# Side-chain replacements in a minibinder against a bacterial toxin

The target is a bacterial toxin, or possibly one domain of it.

Target sequence: MAGYRLTIRAEADVEAIYEYSILNFGLERASTYFDSLFDRFALLARYPGLGHDYGDITPGLRRFEQARHSIYYSRLDDGDVQILRILGQWQDPLRHL

Starting binder sequence: MIIREEAFGDYTFYYLDDGSALVEDRDGRTFKRPKAAFLQTEQGKALAVRLYRILERILRRQQ

Co-folded model of the target and the binder:
Amino acid sequence: MAGYRLTIRAEADVEAIYEYSILNFGLERASTYFDSLFDRFALLARYPGLGHDYGDITPGLRRFEQARHSIYYSRLDDGDVQILRILGQWQDPLRHL
Amino acid sequence: MIIREEAFGDYTFYYLDDGSALVEDRDGRTFKRPKAAFLQTEQGKALAVRLYRILERILRRQQ
């Protein structure tokens, strides 16, 4: 089964989203959102082509929108997907990538 | 049903037969975490601990 890894920056994105979600929507809704987010990472690992091609910004870059966030990822040489960033829909990827 | 447990620092990870997992701290509090397969990696375990610490910090400040 194809897998995925997170960059250090993507881990920080996850932590920030988790804290924000608990503070604003409560633990139960935050937990549900996080289950769906990790399910999406697994889905992208299985079907990397689901995201949009953003190669004009950086070769190999792909983007998939998940609820209020966009998942930025690329394929690794070993077949895994690397999750690069998880940015809010309103954030400029050129400033955060 | 818990099918395996593993110590990670001051935390215990309990892996369930439905693919989910629980993380228990030294005080016996437990929290469910995303899919067990990711939690079995070093990256996943480390991240789960950091997420738990975020939750603990929030809960402590709301007292």

All structures and outcomes here are computed predictions, and no binding has been measured.

## Gln43→Arg and Leu55→Trp

Introducing Gln43→Arg and Leu55→Trp into the binder's helix is predicted to impair binding. Arg43 keeps the hydrogen bond to the backbone of target Leu6 and forms a salt bridge with target Glu11, but loses glutamine's packing against them. Trp55 retains target Leu27 while losing Ile22. Poorer packing may outweigh the new charge pair. The starting sequence remains the parent, the best design so far, on which the next is built.

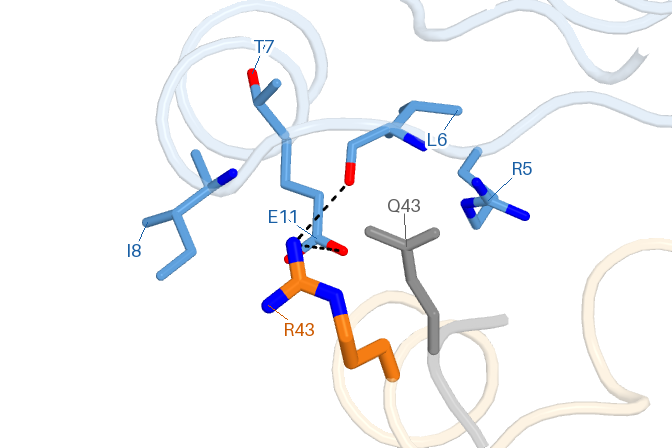
Gln43→Arg near target Leu6 and Glu11, with the old side chain gray, the new one orange and target residues blue. The close-ups each come from a single predicted structure, whose polar contacts are dashed; the text goes by what most predictions agree on, which may be fewer bonds.

## Phe38→Met and Leu51→Trp

For Phe38→Met with Leu51→Trp, the predicted effect is strongly negative. In the parent, loop residue Phe38 lies against target Tyr4, Leu6 and Phe38, and helical Leu51 against target Val14, Glu15 and Tyr18. The altered binder cannot be placed reliably, so lost aromatic packing and crowding by tryptophan are only conjectures.

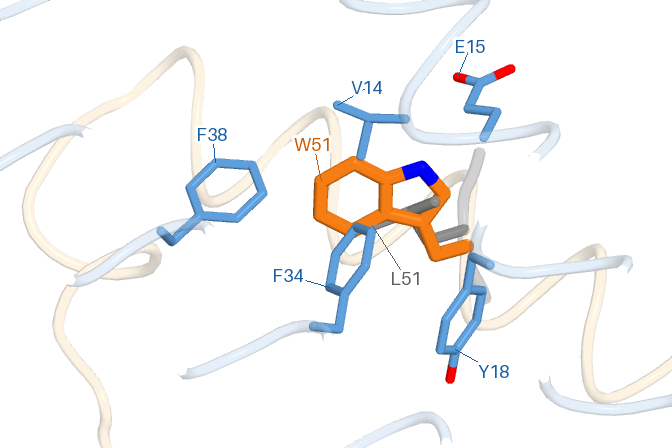
Leu51→Trp among target Val14, Glu15, Tyr18, Phe34 and Phe38.

## Gln43→Glu and Ile58→Val

Gln43→Glu and Ile58→Val are together predicted to be highly deleterious. No dependable complex emerges. Glutamate would bring a negative charge beside target Glu11, while valine would shorten a helical side chain that rests on target Glu19, Ile22 and Leu23.

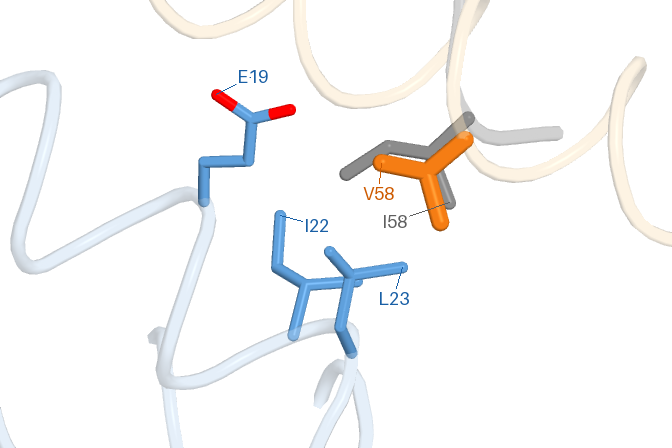
Ile58→Val beside target Glu19, Ile22 and Leu23.

## Pro34→Ile and Gly44→His

Combining Pro34→Ile with Gly44→His is predicted to improve binding. Where the helical glycine has no lasting contact, His44 packs against target Tyr4 and hydrogen-bonds to its backbone. On a binder strand, Pro34 only grazes target Asp35 and Ile34 finds no stable partner, although neighbouring Lys35 now packs against that aspartate. Histidine offers the more direct explanation, but its effect is not isolated. This design becomes the parent.

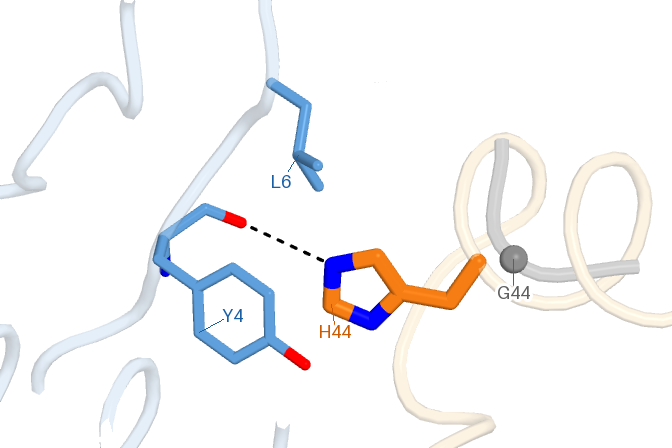
Gly44→His beside target Tyr4 and Leu6.

## Leu47→Lys and Leu55→Glu

With Leu47→Lys and Leu55→Glu, the predicted effect is strongly negative. The parent's Leu47 sits against target Val14, Glu15 and Phe38, and its Leu55 against target Ile22 and Leu27. The new arrangement is uncertain, but burying charges on these largely nonpolar patches would probably be costly.

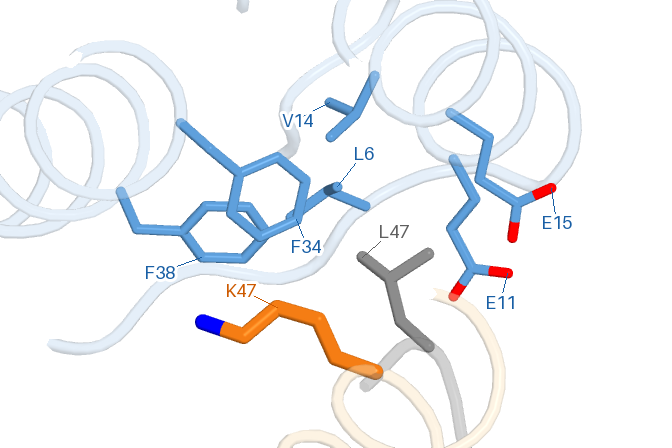
Leu47→Lys near target Glu11, Val14, Glu15 and Phe38.

## Ile54→Trp and Leu55→Phe

The adjacent replacements Ile54→Trp and Leu55→Phe are predicted to impair binding severely. In the parent, Ile54 fits against Glu15, Tyr18 and Glu19 of a target helix, with binder Leu55 alongside. Aromatic rings may be too bulky to lie between the helices, though there is no trustworthy pose to confirm this.

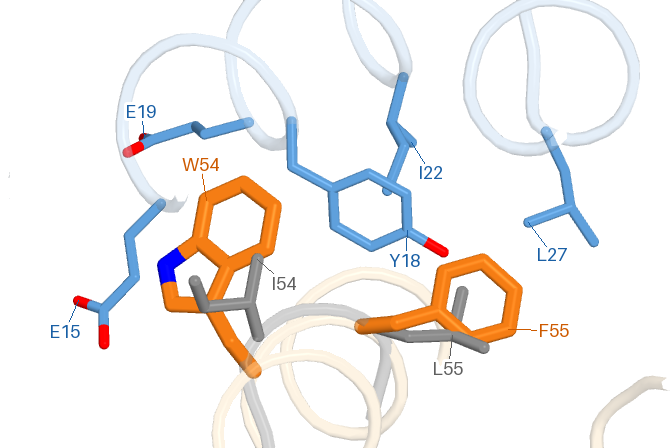
Ile54→Trp and Leu55→Phe facing target Glu15, Tyr18, Glu19, Ile22 and Leu27.

## Gln43→Ala and His44→Gly

Gln43→Ala paired with His44→Gly is predicted to be highly deleterious. Neither small residue engages the target, so their predecessors' hydrogen bonds and packing with target Tyr4, Leu6 and Glu11 disappear. Binder Leu47 gains contact with Glu11, apparently too little to compensate.

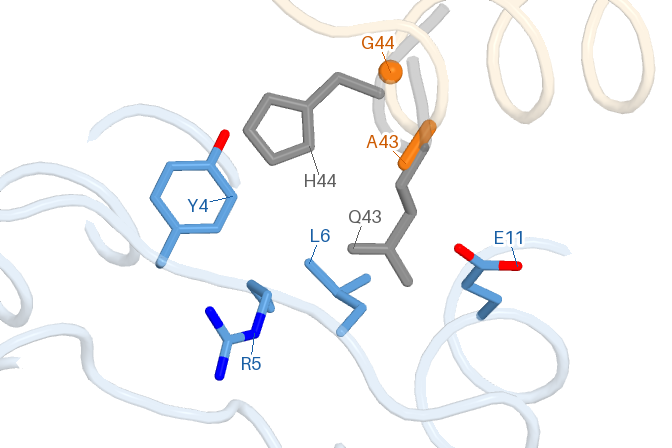
Gln43→Ala and His44→Gly near target Tyr4, Arg5, Leu6 and Glu11.

## Phe31→Lys and Tyr52→Phe

For Phe31→Lys in a binder loop and Tyr52→Phe in its helix, the predicted effect is positive. Neither position has a persistent target contact before or after, and binder Lys35 loses its packing against target Asp35, so the contacts do not explain the gain. Both replacements pass into the parent.

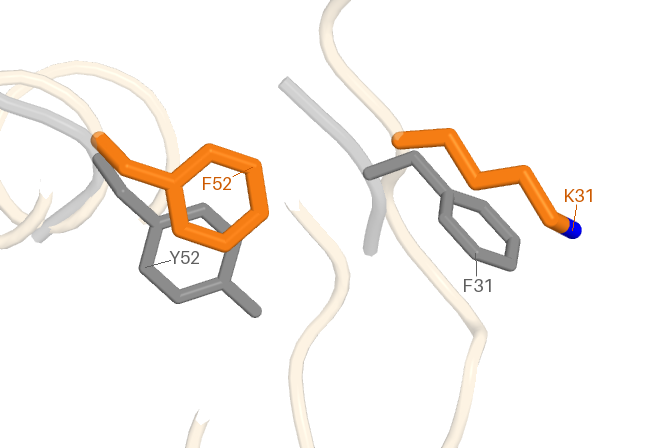
Phe31→Lys and Tyr52→Phe, with no target residue near enough to draw.

## Phe38→Ile and Leu47→Tyr

A design carrying Phe38→Ile and Leu47→Tyr is predicted to impair binding greatly. The current parent's Phe38 meets target Asp35, Phe38 and Asp39, and its Leu47 shares that target phenylalanine. Removing one ring and adding another may spoil their joint fit, but the new pose is unresolved.

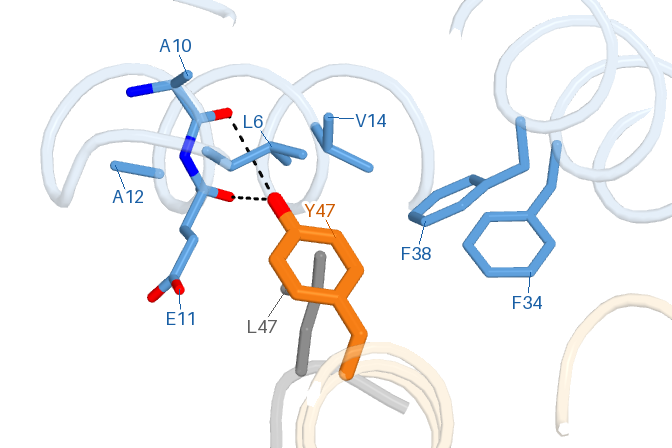
Leu47→Tyr among target Leu6, Glu11, Val14, Phe34 and Phe38.

## Lys35→Trp and Ile58→Trp

Lys35→Trp and Ile58→Trp have a strongly negative predicted effect. Trp35 packs against and hydrogen-bonds to target Asp35, but forfeits lysine's salt bridge with target Asp39, which binder Phe38 also stops touching. Trp58 keeps target Ile22 and Leu23 but loses Glu19. Removing a positive charge from an acidic patch plausibly contributes.

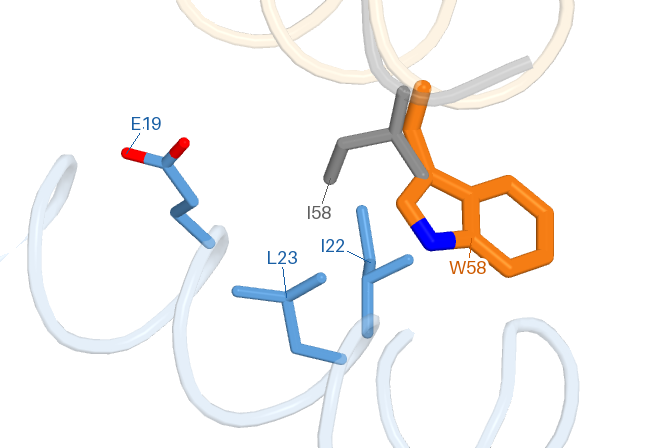
Ile58→Trp beside target Glu19, Ile22 and Leu23.

## Lys32→Arg and Leu51→Tyr

Together, Lys32→Arg and Leu51→Tyr are predicted to be highly deleterious. The parent's strand residue Lys32 hydrogen-bonds to target Ser31, while its Leu51 nestles among target Val14, Glu15, Tyr18 and Phe38. Because arginine preserves the charge, suspicion falls on the ring at position 51. As with tryptophan there, no reliable complex is obtained.

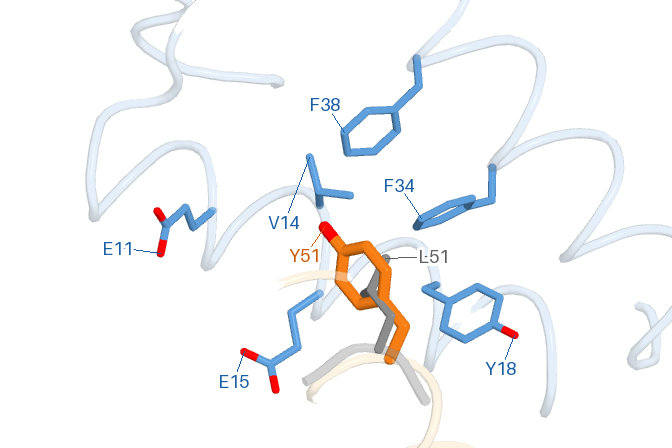
Leu51→Tyr among target Val14, Glu15, Tyr18 and Phe38.

## His44→Phe and Ile58→Tyr

His44→Phe with Ile58→Tyr is predicted to impair binding severely. Phe44 packs against target Tyr4 and Leu6, but its ring cannot make histidine's hydrogen bond. Tyr58 exchanges target Glu19 for Leu27. Binder Gln43 also loses packing with target Leu6, and binder Phe38 with target Asp35 and Asp39, suggesting a wider loosening.

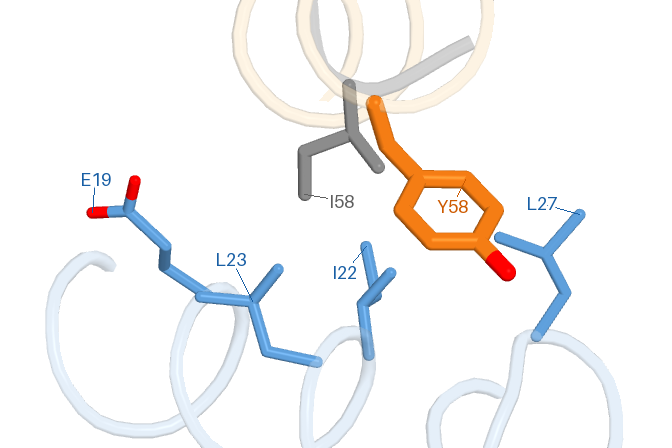
Ile58→Tyr near target Glu19, Ile22, Leu23 and Leu27.

## His44→Gly and Phe52→Leu

For His44→Gly and Phe52→Leu, the predicted effect is negative. Glycine again gives up target Tyr4, while position 52 stays out of contact. Elsewhere, binder Lys32 switches from target Ser31 to Tyr18, and binder Phe38 leaves target Asp35 and Asp39. The result supports a role for His44, although Leu52 could act through the binder's fold.

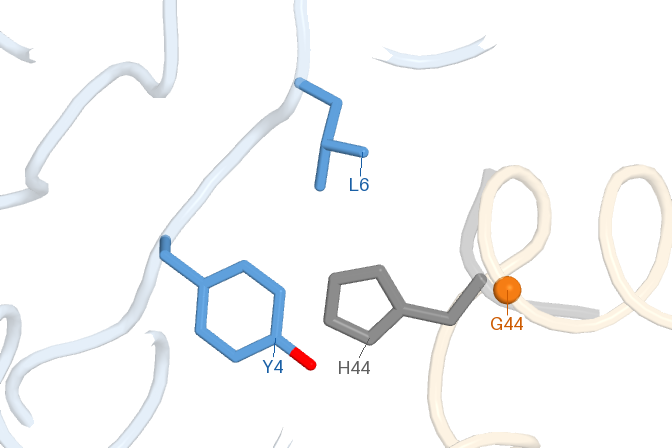
His44→Gly beside target Tyr4 and Leu6.

## Lys32→Leu and Arg60→Ala

Lys32→Leu and Arg60→Ala are together predicted to be beneficial. Leu32 loses the hydrogen bond to target Ser31 and only brushes Tyr18, and helical position 60 has no lasting contact in either form. Nearby packing shifts: binder Ile34 gains target Phe38 as binder Leu51 loses it, and binder Lys35 takes over from binder Phe38 against target Asp35 and Asp39. The benefit may therefore be indirect. This design becomes the parent.

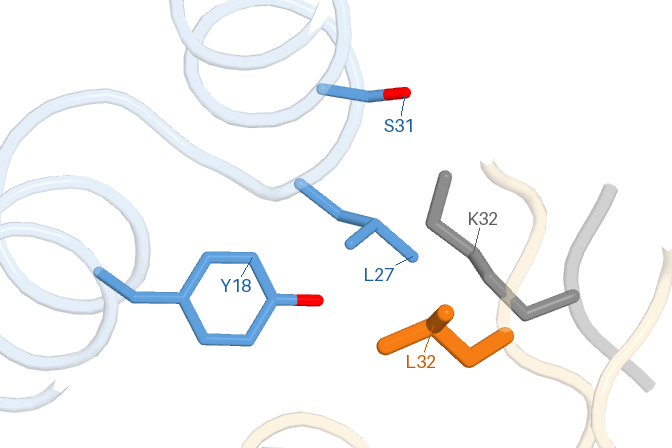
Lys32→Leu near target Tyr18, Leu27 and Ser31.

## Lys35→Asn and Leu55→Ile

With Lys35→Asn and Leu55→Ile, the predicted effect is strongly negative. Asn35 makes a backbone hydrogen bond to target Asp35, but the salt bridge with Asp39 is gone. Ile55 keeps target Leu27 and adds Tyr18. As with Trp35, the missing charge is a likely cause, though β-branched isoleucine also suits a helix less well than leucine.

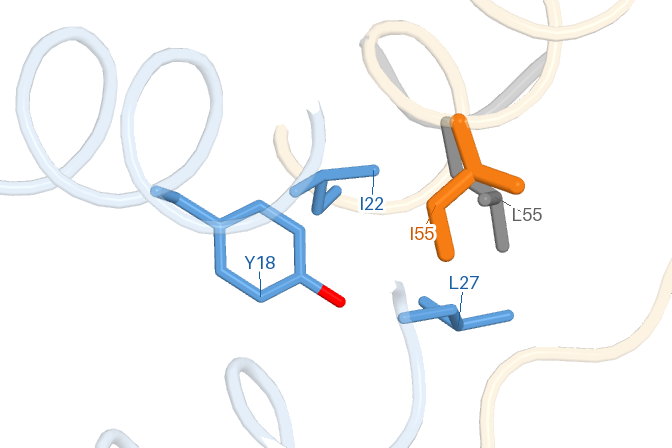
Leu55→Ile beside target Tyr18, Ile22 and Leu27.

## Gln43→Ile and Ile58→Trp

Pairing Gln43→Ile with Ile58→Trp is predicted to impair binding greatly. Ile43 scarcely reaches target Glu11 and loses glutamine's hydrogen bonds, and binder His44 loses its bond to target Tyr4. Trp58 leaves target Glu19, spreads over Ile22, Leu23, Gly26 and Leu27, and hydrogen-bonds to the Ile22 backbone. This broader contact seemingly cannot offset the losses.

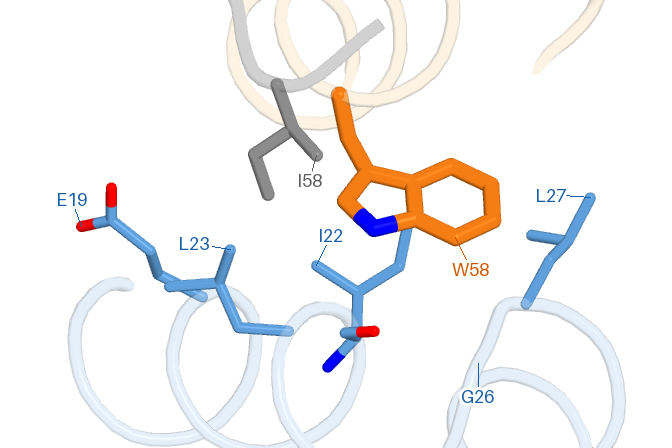
Ile58→Trp near target Glu19, Ile22, Leu23, Gly26 and Leu27.

## Ile54→Val and Ile58→Met

Ile54→Val combined with Ile58→Met is predicted to be deleterious. The shorter Val54 no longer reaches target Glu15, and Met58 loses target Leu23. Contacts also shift around binder Lys35, Phe38 and Leu47. Side-chain shape thus appears to matter even when hydrophobicity is preserved.

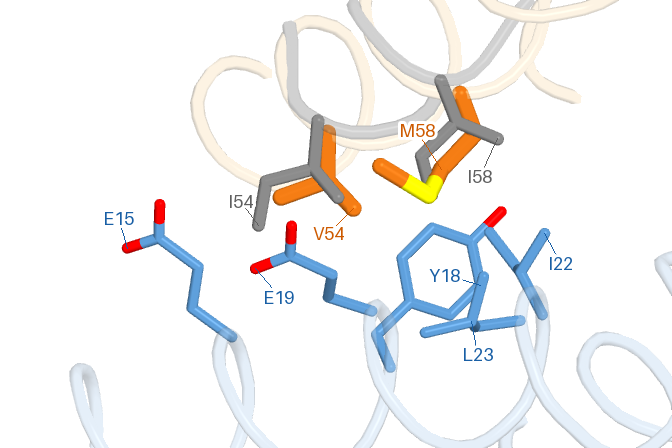
Ile54→Val and Ile58→Met facing target Glu15, Tyr18, Glu19, Ile22 and Leu23.

## The resulting binder and the target's preferences

The best design carries Phe31→Lys, Lys32→Leu, Pro34→Ile, Gly44→His, Tyr52→Phe and Arg60→Ala, which together are predicted to improve binding greatly over the start.

Final binder sequence: MIIREEAFGDYTFYYLDDGSALVEDRDGRTKLRIKAAFLQTEQHKALAVRLFRILERILARQQ

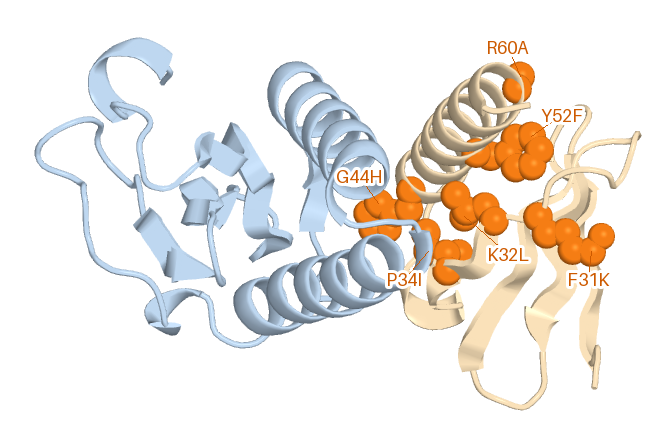
The final complex, with the target pale blue, the binder pale orange and side chains that differ from the start as orange spheres.

Because replacements come in pairs, preferences at single positions are inferences. The predictions favor a binder helix with an aliphatic face: Leu47 and Leu51 around target Val14, Ile54 on target Tyr18, Leu55 on target Leu27, and Ile58 on target Glu19, Ile22 and Leu23. Binder Ile34 and Phe38 extend this packing over the target's Phe38.

Polar side chains complete the modelled interface. Binder Gln43 and His44 hydrogen-bond to the target's strand backbone at Leu6 and Tyr4, and binder Lys35 pairs with target Asp39. Binder Arg50 bridges to target Glu11 and Glu15, and binder Arg57 to target Glu19, though neither arginine is tested by replacement.

The predictions disfavor aromatic rings, charges or shorter side chains on the aliphatic face, loss of the positive charge at position 35, and departures from glutamine and histidine at 43 and 44. They favor keeping these residues and making changes around them, at positions that initially have little contact with the target.